# Fitting a nanobody to a rhodanese domain-containing protein

A surface that mixes charged and greasy side chains poses a double problem: a binder must cover the hydrocarbon without stripping water from charges it cannot pair. The site on this target, a rhodanese domain-containing protein from a Hyphomicrobiales bacterium, set methionine and leucine among arginines and acidic residues.

Target sequence: MTFKIVALEDIGSDTLLDVREIGEFEAGCFDNAQHVALSKLSLTVDVMQEFDKTHTYILYCVKGMRARNAAQIMRDGGFENVCLLDRGYA

Starting nanobody: QVQLQESGGGLVQAGGSLRLSCAASGSTISDDDVGWYRQAPGKQREFVAISDSDIDLEAGSVKGRFTISRDNAKNTVYLQMNSLEPEDTAVYYCNVLVEFRQYWGQGTQVTVSA

The two are predicted to dock like this:
Amino acid sequence: MTFKIVALEDIGSDTLLDVREIGEFEAGCFDNAQHVALSKLSLTVDVMQEFDKTHTYILYCVKGMRARNAAQIMRDGGFENVCLLDRGYA
Amino acid sequence: QVQLQESGGGLVQAGGSLRLSCAASGSTISDDDVGWYRQAPGKQREFVAISDSDIDLEAGSVKGRFTISRDNAKNTVYLQMNSLEPEDTAVYYCNVLVEFRQYWGQGTQVTVSA
């Protein structure tokens, strides 16, 4: 599946989602990022049941593969606007 | 461009083990994200295991049974599959992500009989 790619400079007020593991997130992340690890999301999309599915989410990891898998899970779970960031955080 | 060739599939009895290989050519993939995916008949393709920088992650459905690994000298990625069950029957694909472009192999069939 393909996803729209958004430049970091263009994210505006959309929600940035870090899908790395908690230890990586706690060591550093993009400003204002929210955290949902792919490892938890891959068990059930219900870990995001309180998230507004009509909002726009822009996902990132280190190089992109975790973000792509998380984006697919969210889309299959009814999230309407799921995008990928044009870079990762290391 | 990267070209990927899976091998190592076949028929195996439940409880058995199998190792899949994915040989890459056309470019070195040692620094790229790699993954194994599977697609059973009538189902969507799903990730099985991924290797992302310092993180190896397996999907919940194969927890503790499958291991992804690399041999960078051979430009090859492996999937070690242990404790196989009939529900693991699928075509297995490897995938490499290079600067937002995905490259896929043609797939290898794994069939697990009771």

Every structure and binding outcome described here was predicted by computation, not measured. Residues are numbered sequentially along each chain, without an antibody scheme.

Initially, the nanobody's CDR1 loop met target Lys63 and Met65, CDR2 surrounded target Arg66, and CDR3 reached target Arg68, Ile5 and Asp86. Each mutant was compared with the reference, the best design up to that point.

## Isoleucine 50 to glutamine

After this mutation, the binder was predicted to bind far more loosely. Ile50 in CDR2 had rested against target Met65 and Arg66, whereas the mutant could not be placed reliably. A polar amide probably made a poor partner for methionine and the hydrocarbon stem of arginine.

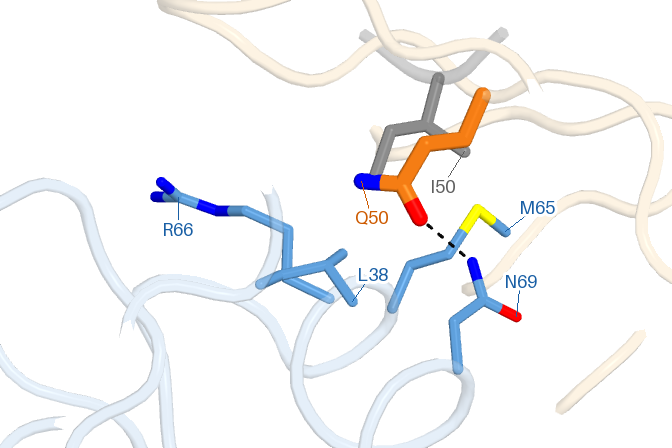
Isoleucine 50 to glutamine near target Met65 and Arg66, with the old side chain gray, the new one orange and target residues blue. Here and below, any dashes link polar atoms that lie close in one sampled model; the description keeps to bonds found in a majority of the models.

## Isoleucine 50 to glutamine and asparagine 95 to tyrosine

Versus the reference, this pair was predicted to bind much worse. Binder Asn95 had only grazed target Met65, and the mutant's position was uncertain. Gln50 had already been damaging alone, so the tyrosine offered no evident rescue.

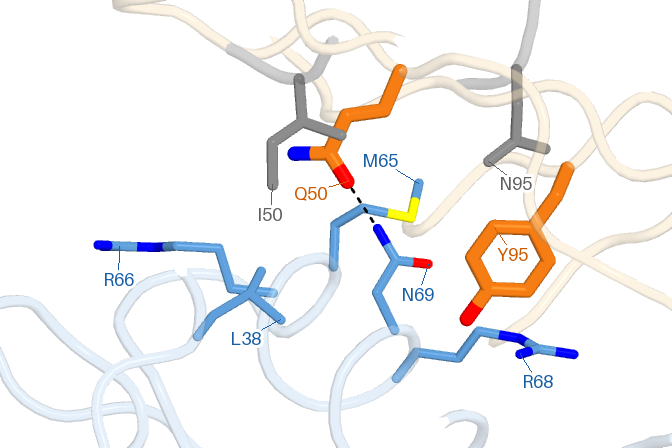
Isoleucine 50 to glutamine and asparagine 95 to tyrosine, near target Met65, Arg66 and Arg68.

## Aspartate 33 to serine and leucine 97 to arginine

These mutations were likely a large setback. Binder Asp33 had hydrogen-bonded to the backbone of target Met65, while binder Leu97 lay against target Gly64, Met65 and Arg68. No dependable complex emerged. Serine may have been too short for that bond, or the new arginine repelled by Arg68.

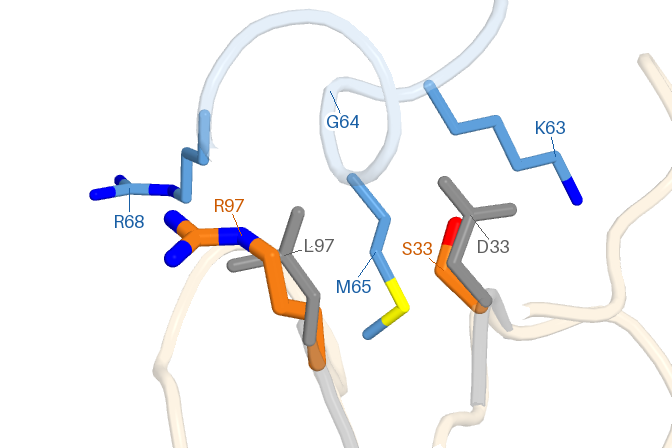
Aspartate 33 to serine and leucine 97 to arginine, overlaid on the reference pose near target Met65 and Arg68.

## Aspartate 52 to lysine

This charge reversal was expected to leave the binder holding the target far less tightly. Asp52 had formed a salt bridge with target Arg66. The mutant's geometry was unresolved, but lysine would have turned an attraction into a meeting of positive charges.

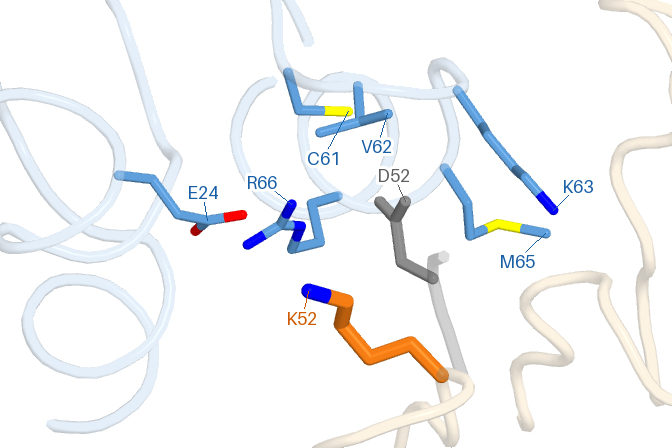
Aspartate 52 to lysine, near target Glu24 and Arg66.

## Aspartate 31 to threonine and aspartate 52 to asparagine

With both mutations, the binder was computed to bind much more weakly, and it had no trustworthy placement. Binder Asp31 had bonded to target Lys63 through its backbone, which threonine could also supply. Losing the charge facing target Arg66 was therefore the more plausible cause, although it was not isolated.

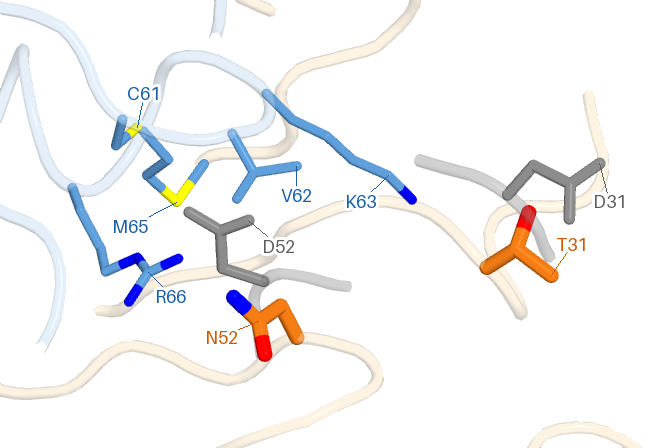
Aspartate 31 to threonine and aspartate 52 to asparagine, near target Lys63 and Arg66.

## Glycine 35 to tryptophan and phenylalanine 100 to aspartate

Compared with the reference, this mutant was expected to bind far worse. Binder Gly35 had brushed target Met65, and binder Phe100 had covered target Ile5 and Asp86. Without a reliable structure, two explanations remained: crowding by tryptophan, or an acid replacing the ring beside acidic Asp86.

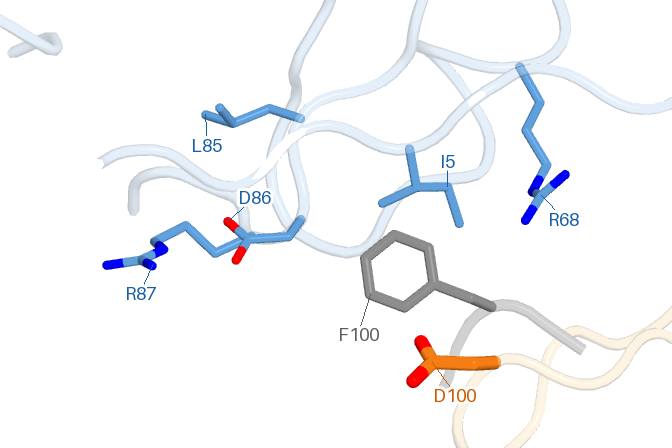
Phenylalanine 100 to aspartate, overlaid on the reference pose near target Ile5, Arg68 and Asp86.

## Glycine 35 to valine and serine 53 to glutamate

This combination was likely a major step back. Binder Ser53 had touched target Val62, but the new contacts could not be assigned. Branched valine may have lacked room near target Met65, or glutamate may have put charge against a nonpolar neighbor.

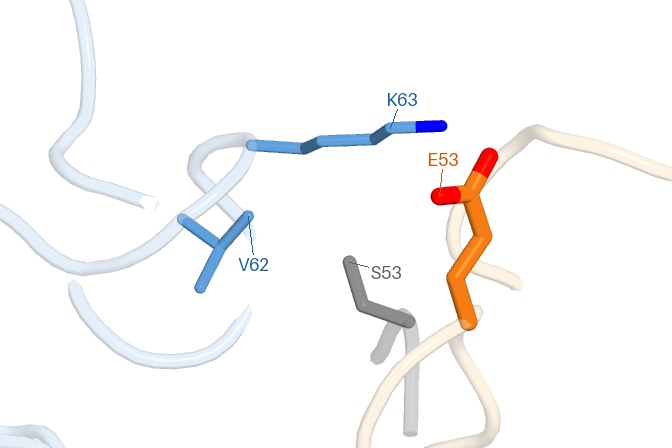
Serine 53 to glutamate, overlaid on the reference pose near target Val62 and Lys63.

## Glycine 35 to phenylalanine and aspartate 52 to tyrosine

The two aromatic residues were predicted to leave the binder attached less tightly. Tyrosine could not preserve the salt bridge to target Arg66, and phenylalanine added bulk near target Met65. The uncertain model did not explain why this loss was smaller than the earlier ones involving these positions.

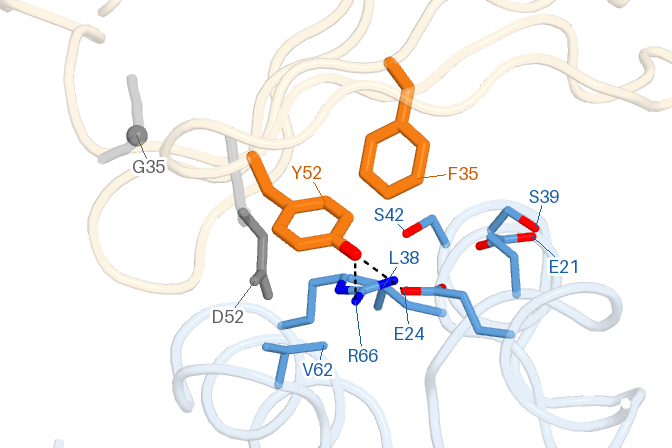
Glycine 35 to phenylalanine and aspartate 52 to tyrosine, with target Glu24, Leu38 and Arg66.

## Serine 53 to asparagine

After this mutation, the binder was expected to bind about as before. Asn53 met target Val62 just as serine had, suggesting room for either small, neutral polar residue. The starting design remained the reference.

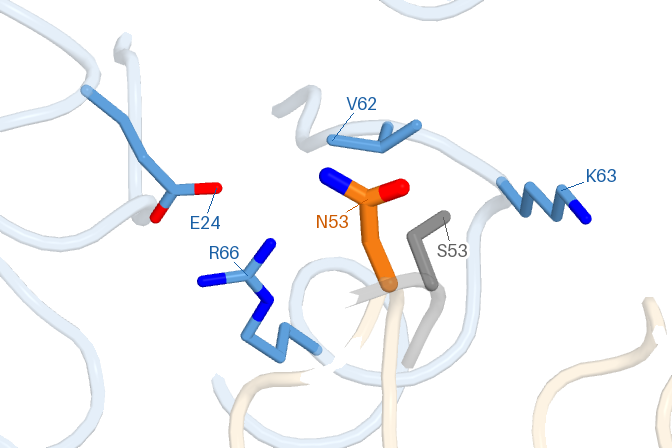
Serine 53 to asparagine, near target Val62 and Lys63.

## Isoleucine 50 to alanine

Against the reference, the alanine mutant was predicted to bind far worse, and its orientation was unclear. Alanine was presumably too short to cover target Met65 and Arg66. Together with the glutamine result, this suggested that position 50 needed both bulk and nonpolar character.

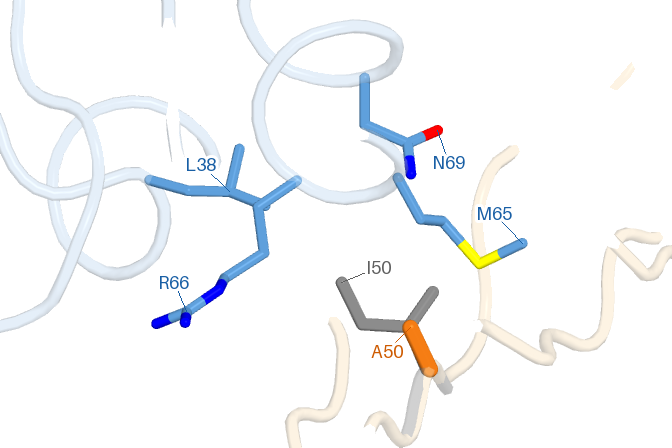
Isoleucine 50 to alanine, overlaid on the reference pose near target Met65 and Arg66.

## Leucine 57 to isoleucine and glutamate 99 to glycine

This pair was likely a large improvement. Binder Ile57 kept leucine's contacts with target Leu38 and Ser39 and also reached target Arg66. In CDR3, Glu99 had lacked a steady partner, while Gly99 lightly touched target Lys63.

Moving the side-chain branch nearer the backbone may have improved the fit at 57, and glycine may have relaxed its loop. Neither was tested alone, and both were carried into the new reference.

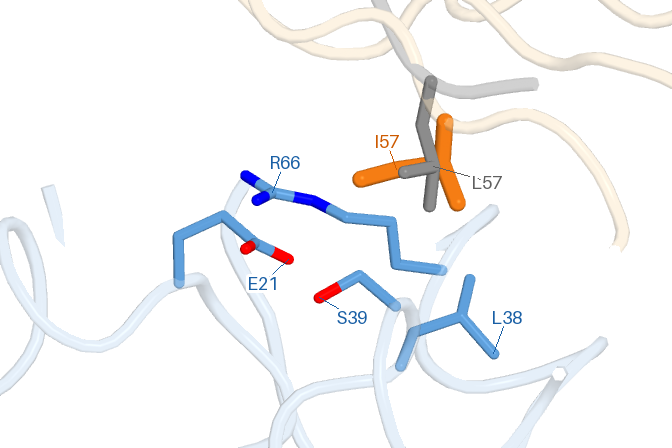
Leucine 57 to isoleucine, near target Leu38, Ser39 and Arg66.

## Aspartate 54 to valine

Valine here was predicted to leave the binder gripping the target more tightly. Asp54 had made no lasting contact, whereas Val54 leaned on target Glu24. Replacing an acid near another acid plausibly relieved repulsion and added packing surface.

The gain came although binder Asp52 lost a hydrogen bond to the backbone of target Arg66, Ser53 left target Val62, and Ile55 left target Glu24. This mutant became the reference.

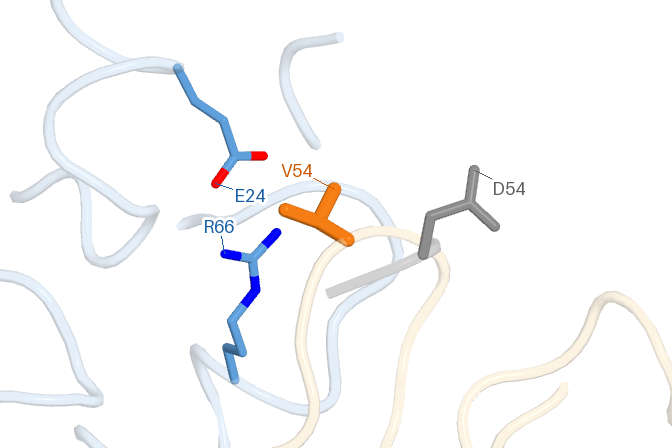
Aspartate 54 to valine, near target Glu24 and Arg66.

## Aspartate 52 to lysine and isoleucine 57 to glycine

After these mutations, the binder was expected to bind far more loosely, with no convincing arrangement on the target. Lysine again removed the salt bridge, and glycine deleted the side chain spanning target Leu38, Ser39 and Arg66. Since Lys52 had been costly alone, glycine's share was unknown.

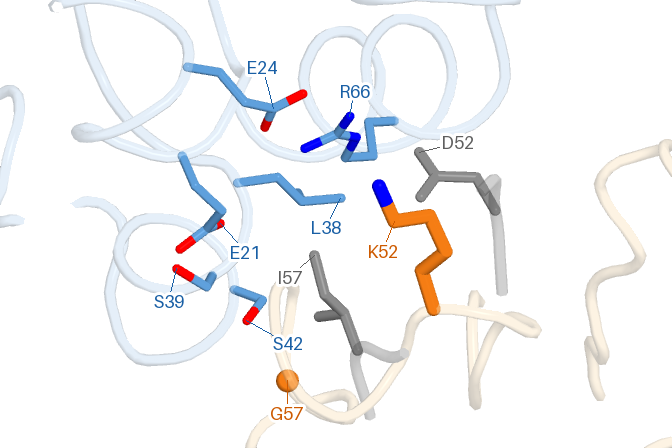
Aspartate 52 to lysine and isoleucine 57 to glycine, overlaid on the reference pose near target Leu38, Ser39 and Arg66.

## Isoleucine 57 to aspartate and phenylalanine 100 to asparagine

Versus the reference, this mutant was computed to bind much worse. Binder Asp57 kept target Ser39 and hydrogen-bonded to Ser42, but lost Leu38 and Arg66. Binder Asn100 retained target Ile5, losing Asp86 and the backbone hydrogen bond to Arg68. The new bond, and a contact between the binder's own Lys63 and target Leu43, apparently could not repay these losses.

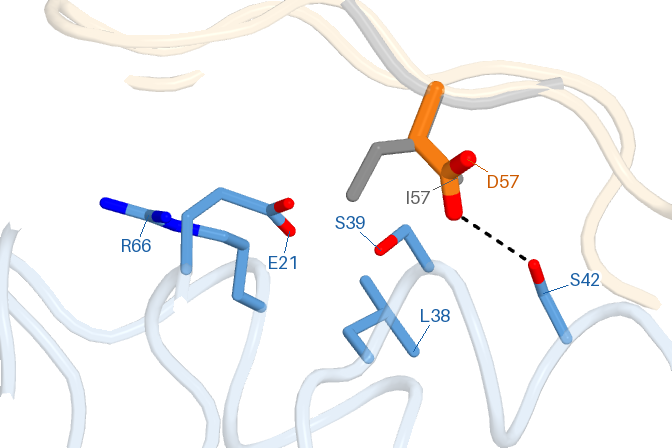
Isoleucine 57 to aspartate, near target Ser39, Ser42 and Arg66.

## Valine 34 to tyrosine and isoleucine 57 to valine

These mutations were likely a setback. Binder residue 34 still only skimmed target Met65. Val57 held target Leu38 and Ser39 but lost Arg66, while binder Ile50 gained target Leu38. Isoleucine's extra carbon may therefore have mattered, though an effect of tyrosine could not be excluded.

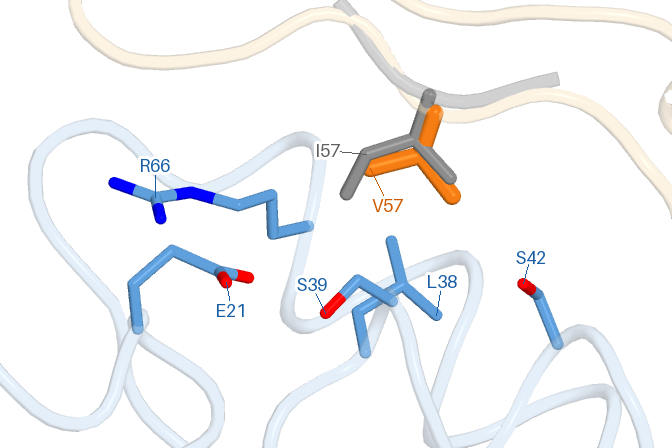
Isoleucine 57 to valine, near target Leu38, Ser39 and Arg66.

## Aspartate 31 to tyrosine and isoleucine 55 to histidine

This pair was expected to leave the binder holding on far less tightly. Binder Tyr31 preserved the backbone bond to target Lys63. His55 stayed against target Glu21 but traded Arg66 for Glu24. Packing also vanished between binder Asp52 and target Arg66, and between binder Val54 and target Glu24, hinting that the ring had displaced CDR2.

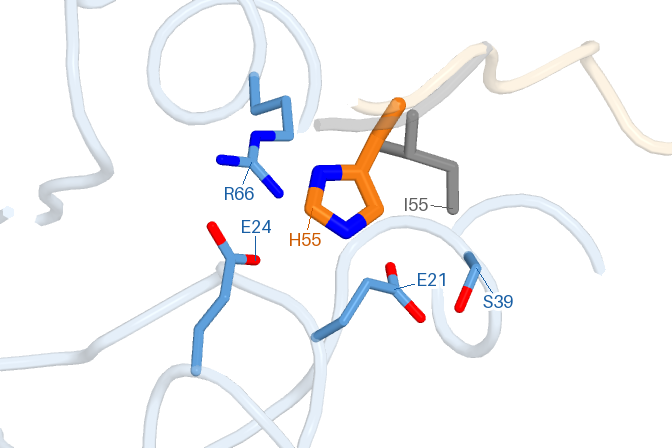
Isoleucine 55 to histidine, near target Glu21, Glu24 and Arg66.

## Isoleucine 55 to valine and alanine 59 to proline

With these mutations, the binder was predicted to bind more tightly. Binder Val55 maintained the contacts with target Glu21 and Arg66. Ala59 had had no consistent partner, and Pro59 just reached target Ser42. Such small contact changes did not explain the gain, although proline may have stiffened the backbone favorably. Both mutations entered the reference.

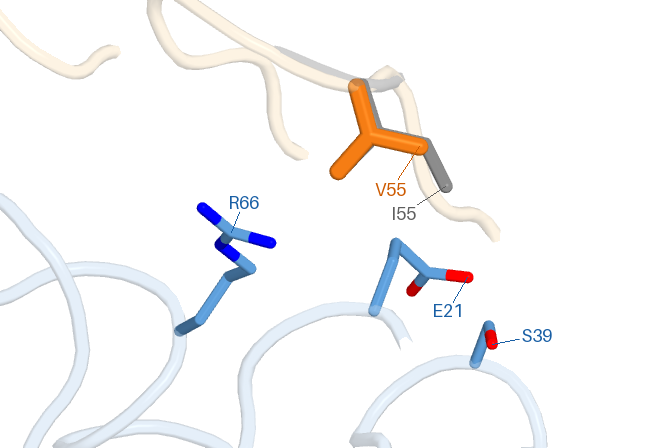
Isoleucine 55 to valine, near target Glu21 and Arg66.

## Valine 54 to glycine

Relative to the reference, the glycine mutant was predicted to bind far worse. Position 54 lost target Glu24, Val55 lost target Glu21, Ile57 lost target Ser39, and Gly60 lost its backbone bond to target Ser42.

Binder Asp52 regained its bond to the backbone of target Arg66, and Ser53 returned to target Val62, as with aspartate at 54. Valine thus seemed to shape how the whole loop sat.

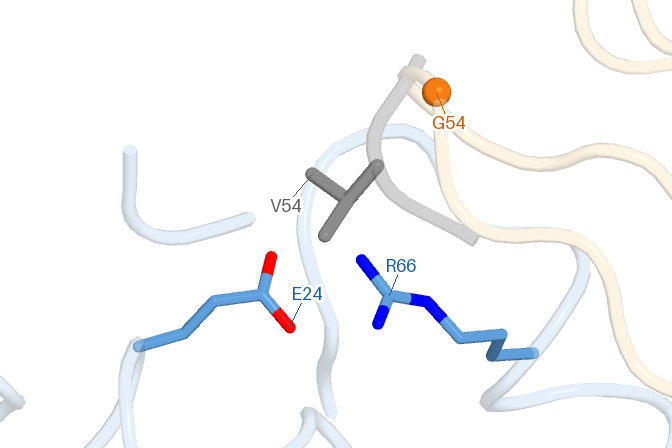
Valine 54 to glycine, near target Glu24 and Arg66.

## The final design and what the target favored

The best design combined aspartate 54 to valine, isoleucine 55 to valine, leucine 57 to isoleucine, alanine 59 to proline and glutamate 99 to glycine. It was predicted to bind far better than the starting nanobody.

Final sequence: QVQLQESGGGLVQAGGSLRLSCAASGSTISDDDVGWYRQAPGKQREFVAISDSVVDIEPGSVKGRFTISRDNAKNTVYLQMNSLEPEDTAVYYCNVLVGFRQYWGQGTQVTVSA

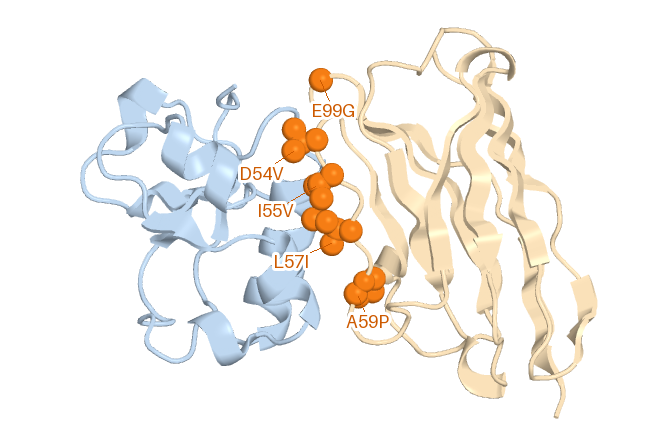
The final complex, with the target pale blue, the binder pale orange and the mutated side chains as orange spheres.

The predictions favored surrounding target Arg66 with an aspartate at binder position 52 and branched aliphatic residues: isoleucine at 50 and 57, and valine at 55. They also favored valine at 54, against target Glu24. Val55, Ile57, Pro59 and Gly99 each arrived in a pair, so their separate contributions remained uncertain.

Around this center, the modelled interface kept nonpolar Leu97 against target Met65 and Arg68, and aromatic Phe100 against target Ile5 and Asp86. Binder Tyr37 and Phe47 met target Asn69, while binder Asp33 and the backbones of Asp31 and Gly60 supplied hydrogen bonds.

The predictions argued against reversing the charge at 52, shrinking 50 or making it polar, and removing the side chain at 54. On the weaker evidence of paired mutations, they also discouraged bulk at 35, histidine at 55, shorter residues at 57, and polar or charged replacements at 57, 97 and 100.